The binder covers a patch of strands and loops on a YbjN domain-containing protein from Oxalobacteraceae. Hydrophobic side chains on the strands lie beside an aspartate-rich loop and another loop bearing a tyrosine.

The target sequence is: MDANLFTQSETNGLQMRDVSLFDDGSGGSCTLHVQTSPFQAQVVFFFDDPSLSAFVEQLKGLENTLEGQARLGNTYEDPYIRFVGNGMGHVIVDGVLQVSGDHMQRLEFEFRTDQTALGPFIQGLLEVAESNKL

The starting antibody Fv is: VH: QVQLQQSGPELVRPGASVKMSCKASGYTITKSKMHWVKQRPGQALEWIGMIIPKHDIITLNQKFRGKATLNVDKSSNTAYMQLSSLTSEDSAVYYCARLGSYSAYWGQGTTLTVSS VL: DIQMTQSPASLSASVGETVTITCRASENLKKGVTWYQQKQGKSPQLLVYNTNNLAEGVPSRFSGSGSGTQFSLKINSLQPEDFGGYFCQHKRRFPLTFGGGTKLEVK

Computed backbone of the complex, before any changes:
């Protein structure tokens, strides 16, 4: 199951692909695609802080008020994605992607989106959360 | 009935390597994470590391980098840990464990004795 | 690394007594603490998860409490099967660490 954030610019976006939750409640994983012109990245993203349901509730609040934030990350590592409202009709998406190994790769990114992109993204995450509760 | 069945005791000489197994039943290992833990007699448990089998992502305690290697065989539903350059400090019981938010399942342990 | 300081290291008590074991973390634990029981020669068994939730099959005489950096495991009215080892664990960040353990012995 996927959750897609497509911005009006079409050169910026964020997609969580093949989202799955571990059966023991210890978080989830996906393939995270980020496009933030002129860069793009694809990494495996492990997330456990907060729960996916809590992140979705933060996003719903942000969509309704355009204030506050929603952050999804990993308790143990630096990578995260974050949505921040400014109360002025804009939402900033930012985060850190990182791959460790023989050579470390790291991307810090930021791009603007608006509330019209949040609805479809939230709906995709809701479907993931609901299917894994069963 | 989640069960983790570990391989039997090992008696090895210093400088050798050993590979231990942890066979999971009652669930598919790609739907969870697998942890490895060391316990020397009379000492606290020590976390070695974790593997996420779905993505082959390994996180090791820095103390065990160069010592421990974690792998899985998805087709046999089995996790493996290899320890290299063995010394007497490696003599311990080693556990595999599935450590969830609501549950924990531990293997029975593999006793490793490193003796000259 | 997060350090888990567990006390006491050993404790002698009689059947029917109430005992409390404590665990102090070197920083705030967002996901609380996990408690395990380990009998001699056996693998650990889960008692309490997320600070105060009893694992399935754990008797109600066990209880966990605490927040932030201070956590406790309480055993009311000790039974013969309760003697053994106990230790805490955090899941806040890597490396995962465990308390040094408490050996609960019959007096």
């Amino acid at each position: 199951m996927d959750a897609n954030l497509f911005t009006q610019s079409e050169t910026n976006g964020l997609q969580m692909r093949d989202v799955s939750l571990f059966d023991d409640g210890s978080g989830g994983s996906c393939t995270l695609h980020v496009q933030t012109s002129p860069f793009q990245a694809q990494v495996v993203f492990f997330f456990d802080d907060p729960s996916l349901s809590a992140f979705v509730e933060q996003l719903k609040g942000l969509e309704n008020t355009l204030e506050g934030q929603a952050r999804l990350g990993n308790t143990y590592e630096d990578p995260y994605i974050r949505f921040v409202g400014n109360g002025m009709g804009h939402v900033i998406v930012d985060g850190v992607l990182q791959v460790s190994g023989d050579h470390m790769q790291r991307l810090e990114f930021e791009f603007r989106t608006d509330q019209t992109a949040l609805g479809p993204f939230i709906q995709g995450l809701l479907e993931v959360a609901e299917s894994n509760k069963l | 009935q989640v069960q983790l069945q570990q391989s039997g005791p090992e008696l090895v000489r210093p400088g050798a390597s050993v590979k231990m197994s942890c066979k999971a039943s009652g669930y598919t290992i790609t739907k969870s994470k697998m942890h490895w833990v060391k316990q020397r007699p009379g000492q606290a448990l020590e976390w070695i590391g974790m593997i996420i089998p779905k993505h082959d992502i390994i996180t090791l305690n820095q103390k065990f980098r160069g010592k421990a290697t974690l792998n899985v065989d998805k087709s046999s539903n089995t996790a493996y840990m290899q320890l290299s350059s063995l010394t007497s400090e490696d003599s311990a019981v080693y556990y595999c464990a599935r450590l969830g938010s609501y549950s924990a399942y531990w293997g029975q342990g593999t006793t490793l004795t490193v003796s000259s | 690394d997060i350090q888990m300081t567990q006390s006491p290291a050993s404790l002698s008590a009689s059947v029917g007594e109430t005992v409390t074991i404590t665990c102090r973390a070197s920083e705030n634990l967002k996901k609380g603490v996990t408690w395990y029981q380990q009998k001699q020669g056996k693998s650990p068994q889960l008692l309490v998860y997320n600070t105060n939730n009893l694992a399935e099959g754990v008797p109600s005489r066990f209880s966990g409490s605490g927040s932030g950096t201070q956590f406790s495991l309480k055993i009311n009215s000790l039974q013969p099967e309760d003697f053994g080892g106990y230790f805490c664990q955090h899941k806040r960040r890597f490396p995962l660490t465990f308390g040094g353990g408490t050996k609960l012995e019959v007096k």

All structures and changes in binding here come from computation, not measurement. Numbering is sequential within each chain; antibody residues are marked VH or VL, and unmarked residues are the target's.

The first variant combines VH K33A and VH G100S and is predicted to be severely damaging. VH K33, in CDR-H1, lies against F22 and hydrogen-bonds to the S26 backbone, while VH G100 in CDR-H3 only grazes D24. Alanine could do neither of the lysine's jobs, but no reliable pose emerges, and this pair alone cannot assign the blame.

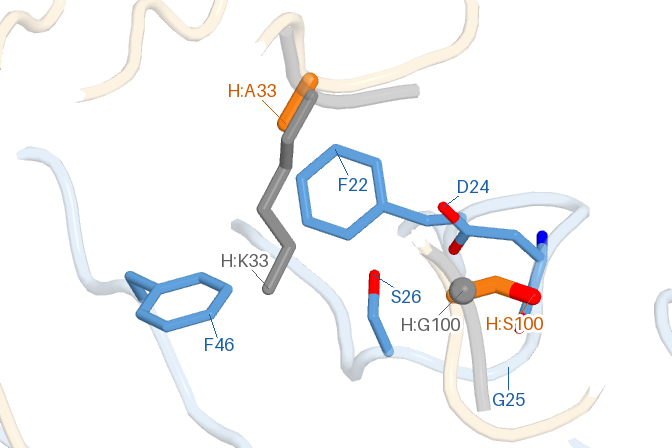
VH K33A and VH G100S laid onto the earlier pose near F22, D24 and S26, with old side chains gray, new ones orange and target residues blue. Dashes in these pictures mark polar contacts in a single prediction; the description keeps to bonds found in a majority of the models.

VH K31R, also in CDR-H1, is predicted to be tolerated, with no real gain. Arginine keeps the backbone hydrogen bond and packing with D23 and adds a salt bridge to it, while VH Y102 loses contact with G25. The new charge pair may be worth little in competition with water. Lysine stays.

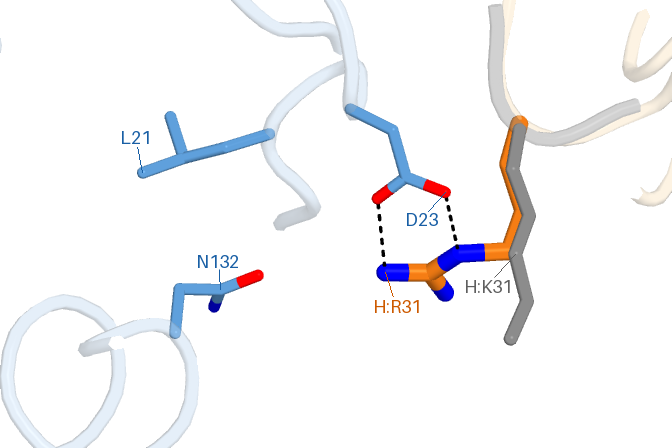
VH K31R with L21, D23 and N132.

With VL R92L in CDR-L3, predicted binding is essentially unchanged. Arginine and leucine both merely brush T75 and Y76, so this position seems to ask little of its side chain. The change is not kept.

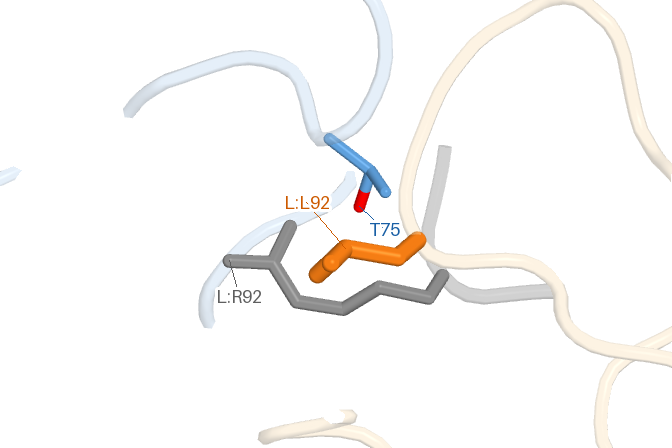
VL R92L beside T75.

On its own, VH G100S is predicted to be advantageous and becomes the best design so far. Serine still only grazes D24, but the pose shifts. VH H55 gains hydrogen bonds to D18, and VH K54 trades its hydrogen bond to S20 for packing. The bonds from VH S32 to D24 and from VH K33 to the S26 backbone disappear. Serine may restrict a loop that glycine left flexible. The result also points to VH K33A as the likely problem in the earlier pair.

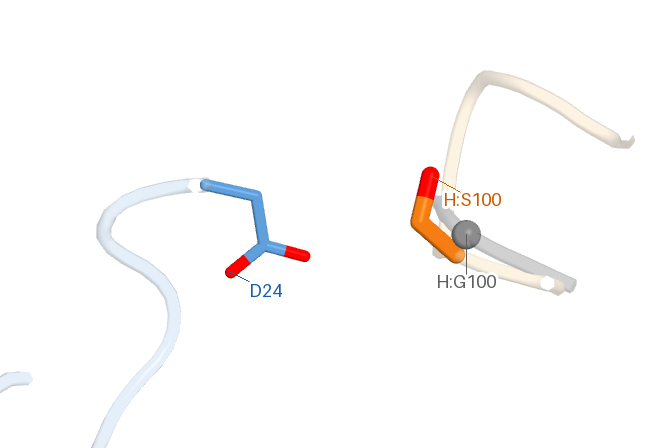
VH G100S near D24, with the old binder laid onto the new pose.

Adding VH I57Y in CDR-H2 gives what is expected to be a stronger binder, and it is carried forward. Isoleucine rests on V44, F45 and F46. Tyrosine gives up F45 but keeps the others and hydrogen-bonds to E77. It plausibly suits this spot because its ring covers the hydrophobic strand while its hydroxyl reaches a neighboring carboxylate.

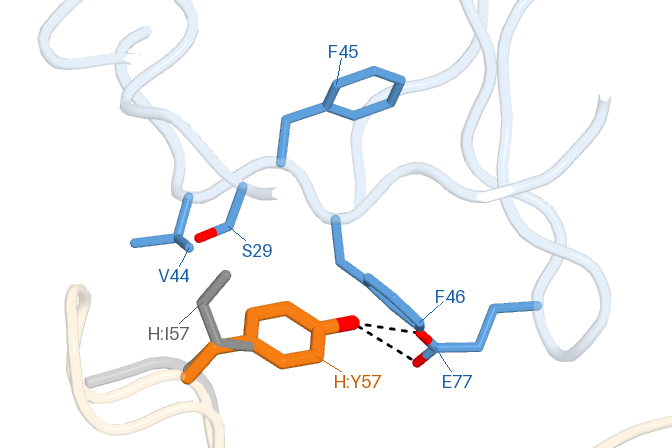
VH I57Y with V44, F45, F46 and E77.

The CDR-L3 pair VL R92N and VL F94V is expected to make a weaker binder. VL F94 lies against Y76 and E77 and makes a backbone hydrogen bond with Y76. Valine retains the Y76 contacts but loses E77, and asparagine only skims T75. VL R93 also leaves Y76, while VH M50 comes into contact with it. Losing the ring is a reasonable suspect, though the changes are not separated.

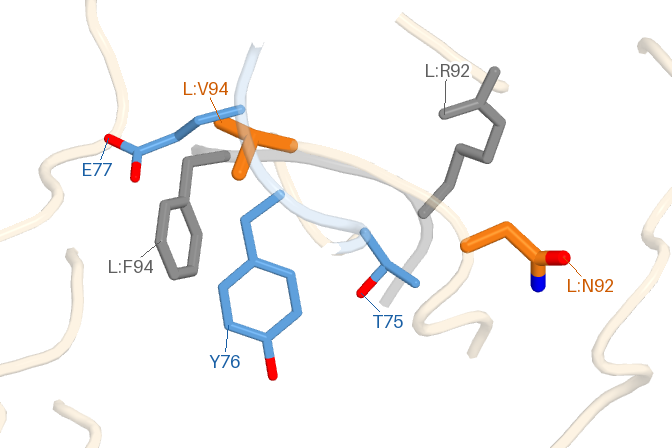
VL F94V and VL R92N with T75, Y76 and E77.

VL R93H is predicted to be damaging. Both residues sit against Y76, so the contacts offer no clear explanation. Arginine's length or positive charge may suit the aromatic ring and its acidic surroundings better than a mostly neutral histidine does.

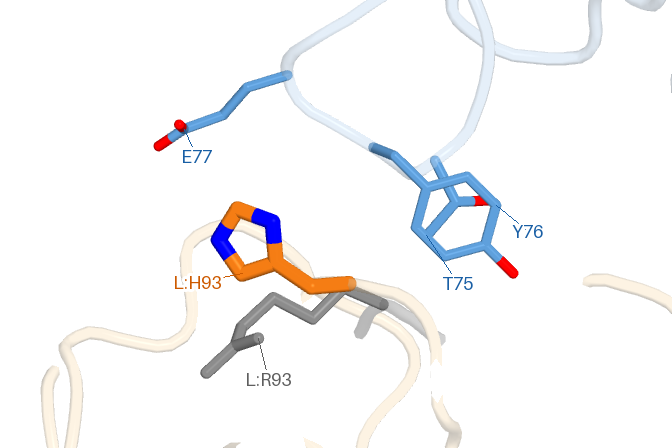
VL R93H with T75, Y76 and E77.

A much weaker binder is expected from VL F94L. The phenylalanine's contacts with Y76 and E77 have no clear counterpart, because the variant cannot be placed with confidence. Leucine is still hydrophobic, which suggests that the flat aromatic shape matters here.

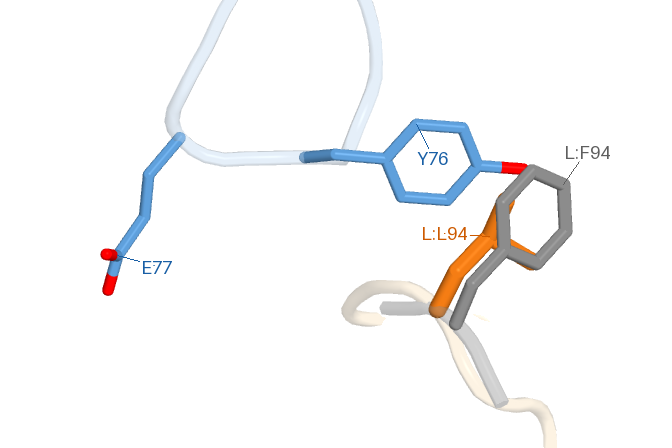
VL F94L with Y76 and E77.

VH I52T in CDR-H2 is predicted to be highly damaging. Isoleucine nestles against F22 and F46, whereas the threonine variant has no dependable pose. Threonine keeps the branched shape but is smaller and carries a hydroxyl, probably a poor match for phenylalanine rings that offer it little in place of water.

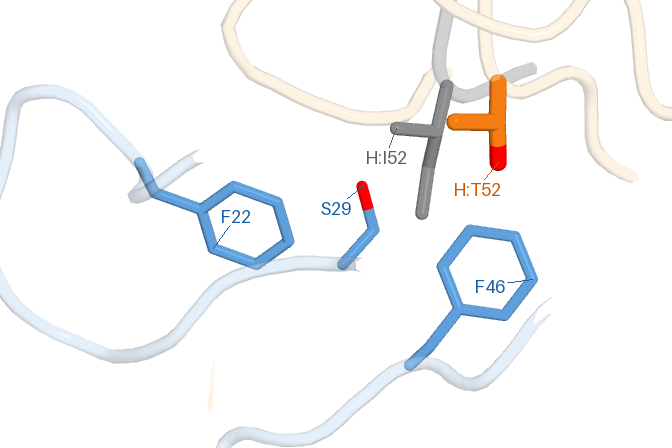
VH I52T with F22, S29 and F46.

VH Y57V is expected to be a far weaker binder, and its placement is uncertain. Valine cannot replace tyrosine's hydrogen bond to E77 and has less surface for V44 and F46. The original isoleucine held a pose without that bond, so reach across the strand probably counts too.

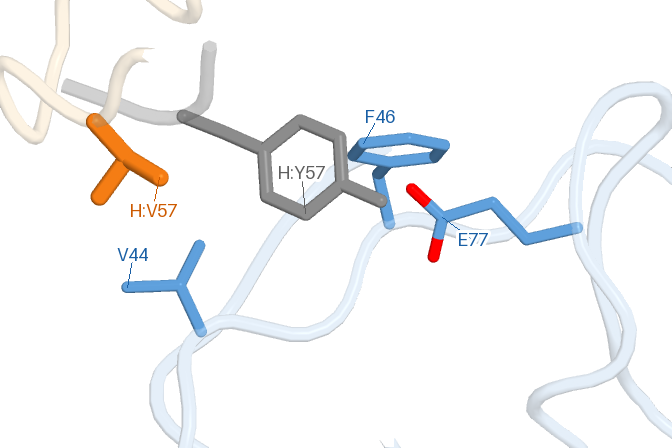
VH Y57V with V44, F46 and E77.

For VL L96N in CDR-L3, the prediction is severe damage. Asparagine still touches Y76, as leucine does, so no lost contact accounts for it. The likely cost is a polar amide where the tyrosine ring had a hydrophobic neighbor.

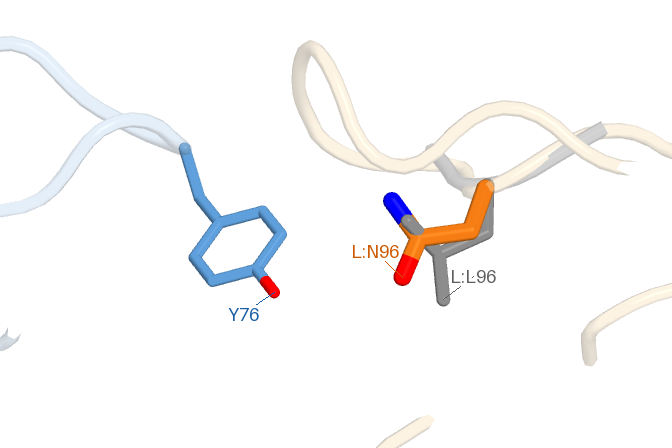
VL L96N beside Y76.

Together, VH K54R in CDR-H2 and VL K91E in CDR-L3 are predicted to be advantageous, and both enter the best design so far. Arginine preserves the salt bridge to D18 and the packing on S20; glutamate, like the lysine before it, hardly reaches T75 and Y76. Elsewhere, VH K33 regains its hydrogen bond to the S26 backbone and VH I52 picks up S29. The fit may be a little closer, but neither change can be credited individually.

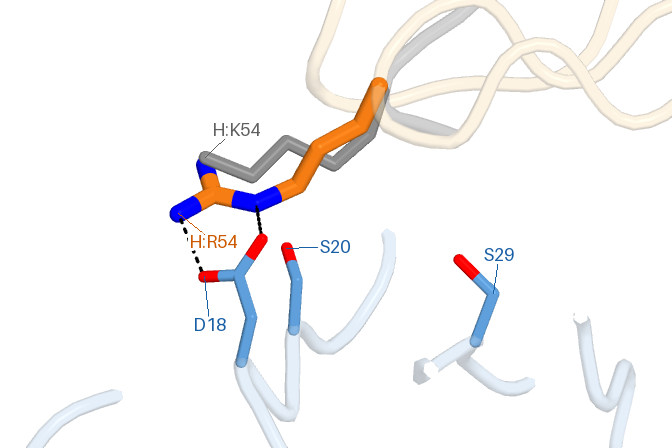
VH K54R with D18, S20 and S29.

On this new background, VL F94L is again expected to be a much weaker binder. This time there is a pose to inspect: leucine touches Y76 but loses the backbone hydrogen bond and the contact with E77. VH K33 also lets go of S26, and VH I52 of S29. The phenylalanine may therefore help seat the whole Fv.

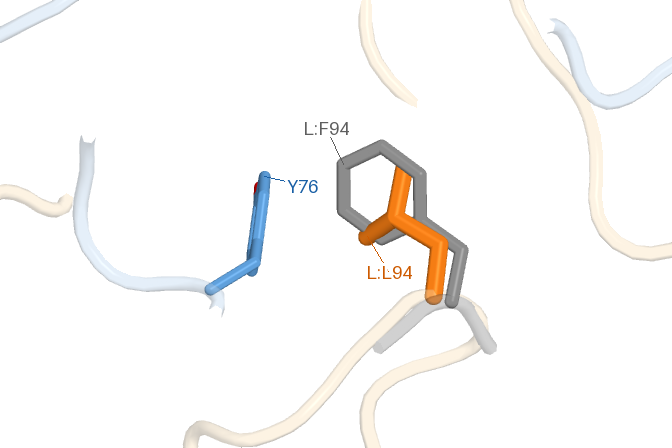
VL F94L beside Y76, with the old binder laid onto the new pose.

VH H55D in CDR-H2 is predicted to be damaging. Histidine hydrogen-bonds to D18 and S29 and lies against S29, C30 and V44. Aspartate keeps only the bond to S29 and the packing on V44. VH R54 exchanges its D18 salt bridge for hydrogen bonds to the D18 backbone and S29, and VH I52 loses S29. A carboxylate so near D18 probably repels it and unsettles this network.

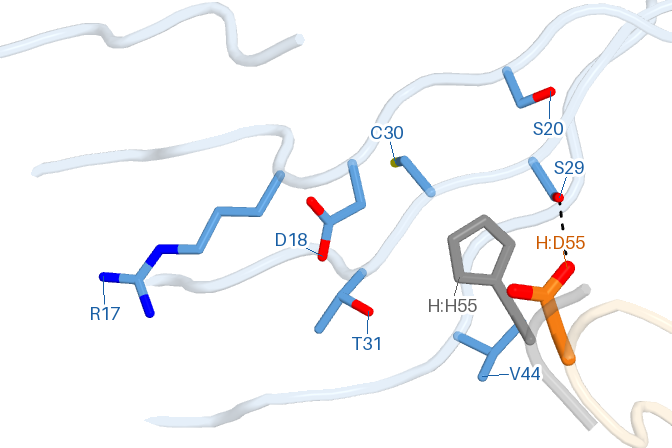
VH H55D with D18, S20, S29, C30 and V44.

Combining VL R93Y with VL F94I is expected to give a far weaker binder. The original residues both lie against Y76, the phenylalanine reaching E77 as well, and their replacements yield no trustworthy pose. Earlier changes at each position were unfavorable in the predictions, so either could be responsible.

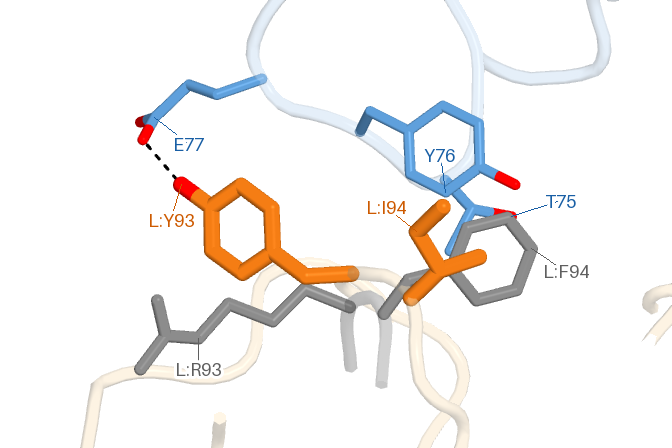
VL F94I and VL R93Y with T75, Y76 and E77.

VH Y102P in CDR-H3 with VL K30R in CDR-L1 is predicted to be tolerated, without improvement. Arginine maintains the lysine's salt bridge to D49. Proline drops the tyrosine's hydrogen bond to the D24 backbone and makes no lasting target contact, and VH K33 loses its bond to the S26 backbone. These bonds look dispensable, unless the arginine compensates. Neither change is kept.

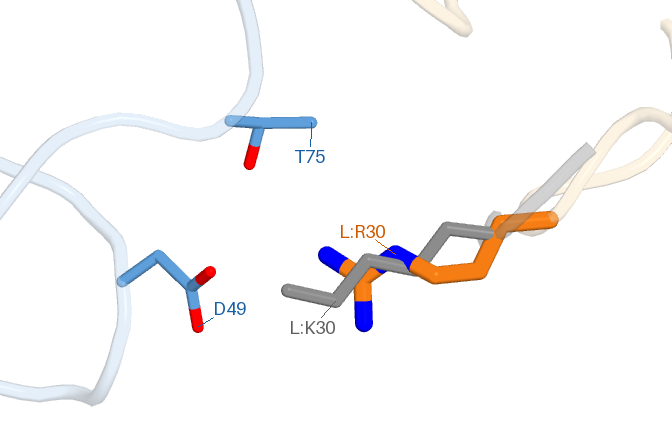
VL K30R with D49 and T75.

VL R93D is predicted to be severely damaging. Where arginine lies along Y76, the short, negative aspartate leaves the complex without a convincing pose. Together with the histidine result, this suggests a preference for a long, positive side chain beside Y76 and the acidic E77.

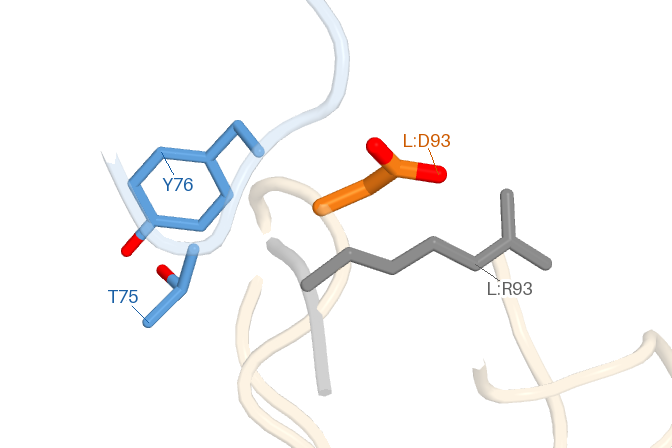
VL R93D with T75 and Y76.

The best design overall carries VH K54R, VH I57Y, VH G100S and VL K91E. It is expected to be a much stronger binder than the starting Fv, and its interface is modelled with confidence.

Its sequence is: VH: QVQLQQSGPELVRPGASVKMSCKASGYTITKSKMHWVKQRPGQALEWIGMIIPRHDYITLNQKFRGKATLNVDKSSNTAYMQLSSLTSEDSAVYYCARLSSYSAYWGQGTTLTVSS VL: DIQMTQSPASLSASVGETVTITCRASENLKKGVTWYQQKQGKSPQLLVYNTNNLAEGVPSRFSGSGSGTQFSLKINSLQPEDFGGYFCQHERRFPLTFGGGTKLEVK

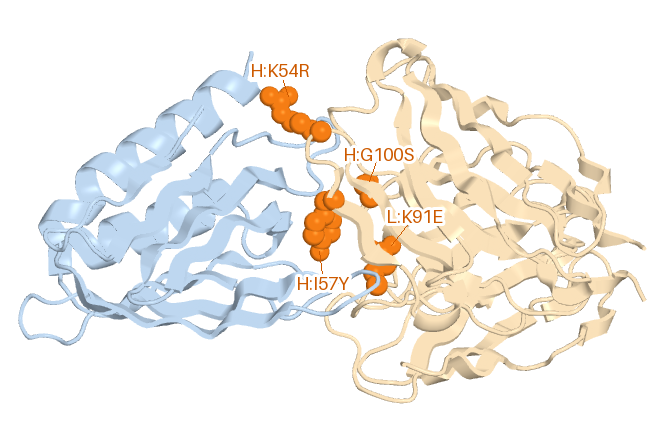
The final complex, with the target pale blue, the binder pale orange and the side chains that differ from the start as orange spheres.

The predictions favor a binder that covers two hydrophobic sites well. At F22, V44 and F46, that means isoleucine at VH 52, tyrosine at VH 57 reaching to E77, and probably the long lysine at VH 33. At Y76, it means phenylalanine at VL 94, leucine at VL 96 and arginine at VL 93.

Around these sites, the favored design meets acidic residues with positive charges and hydrogen-bond donors: arginine at VH 54 and histidine at VH 55 for D18, and lysine or arginine at VL 30 for D49. Serine is preferred to glycine at VH 100, apparently through its effect on the pose, while VH 31, VL 92 and perhaps VH 102 allow some freedom. The changes to avoid are shrinking VH 57, making VH 52 or VL 96 polar, replacing the ring at VL 94 with an aliphatic side chain, and putting aspartate at VH 55 or VL 93.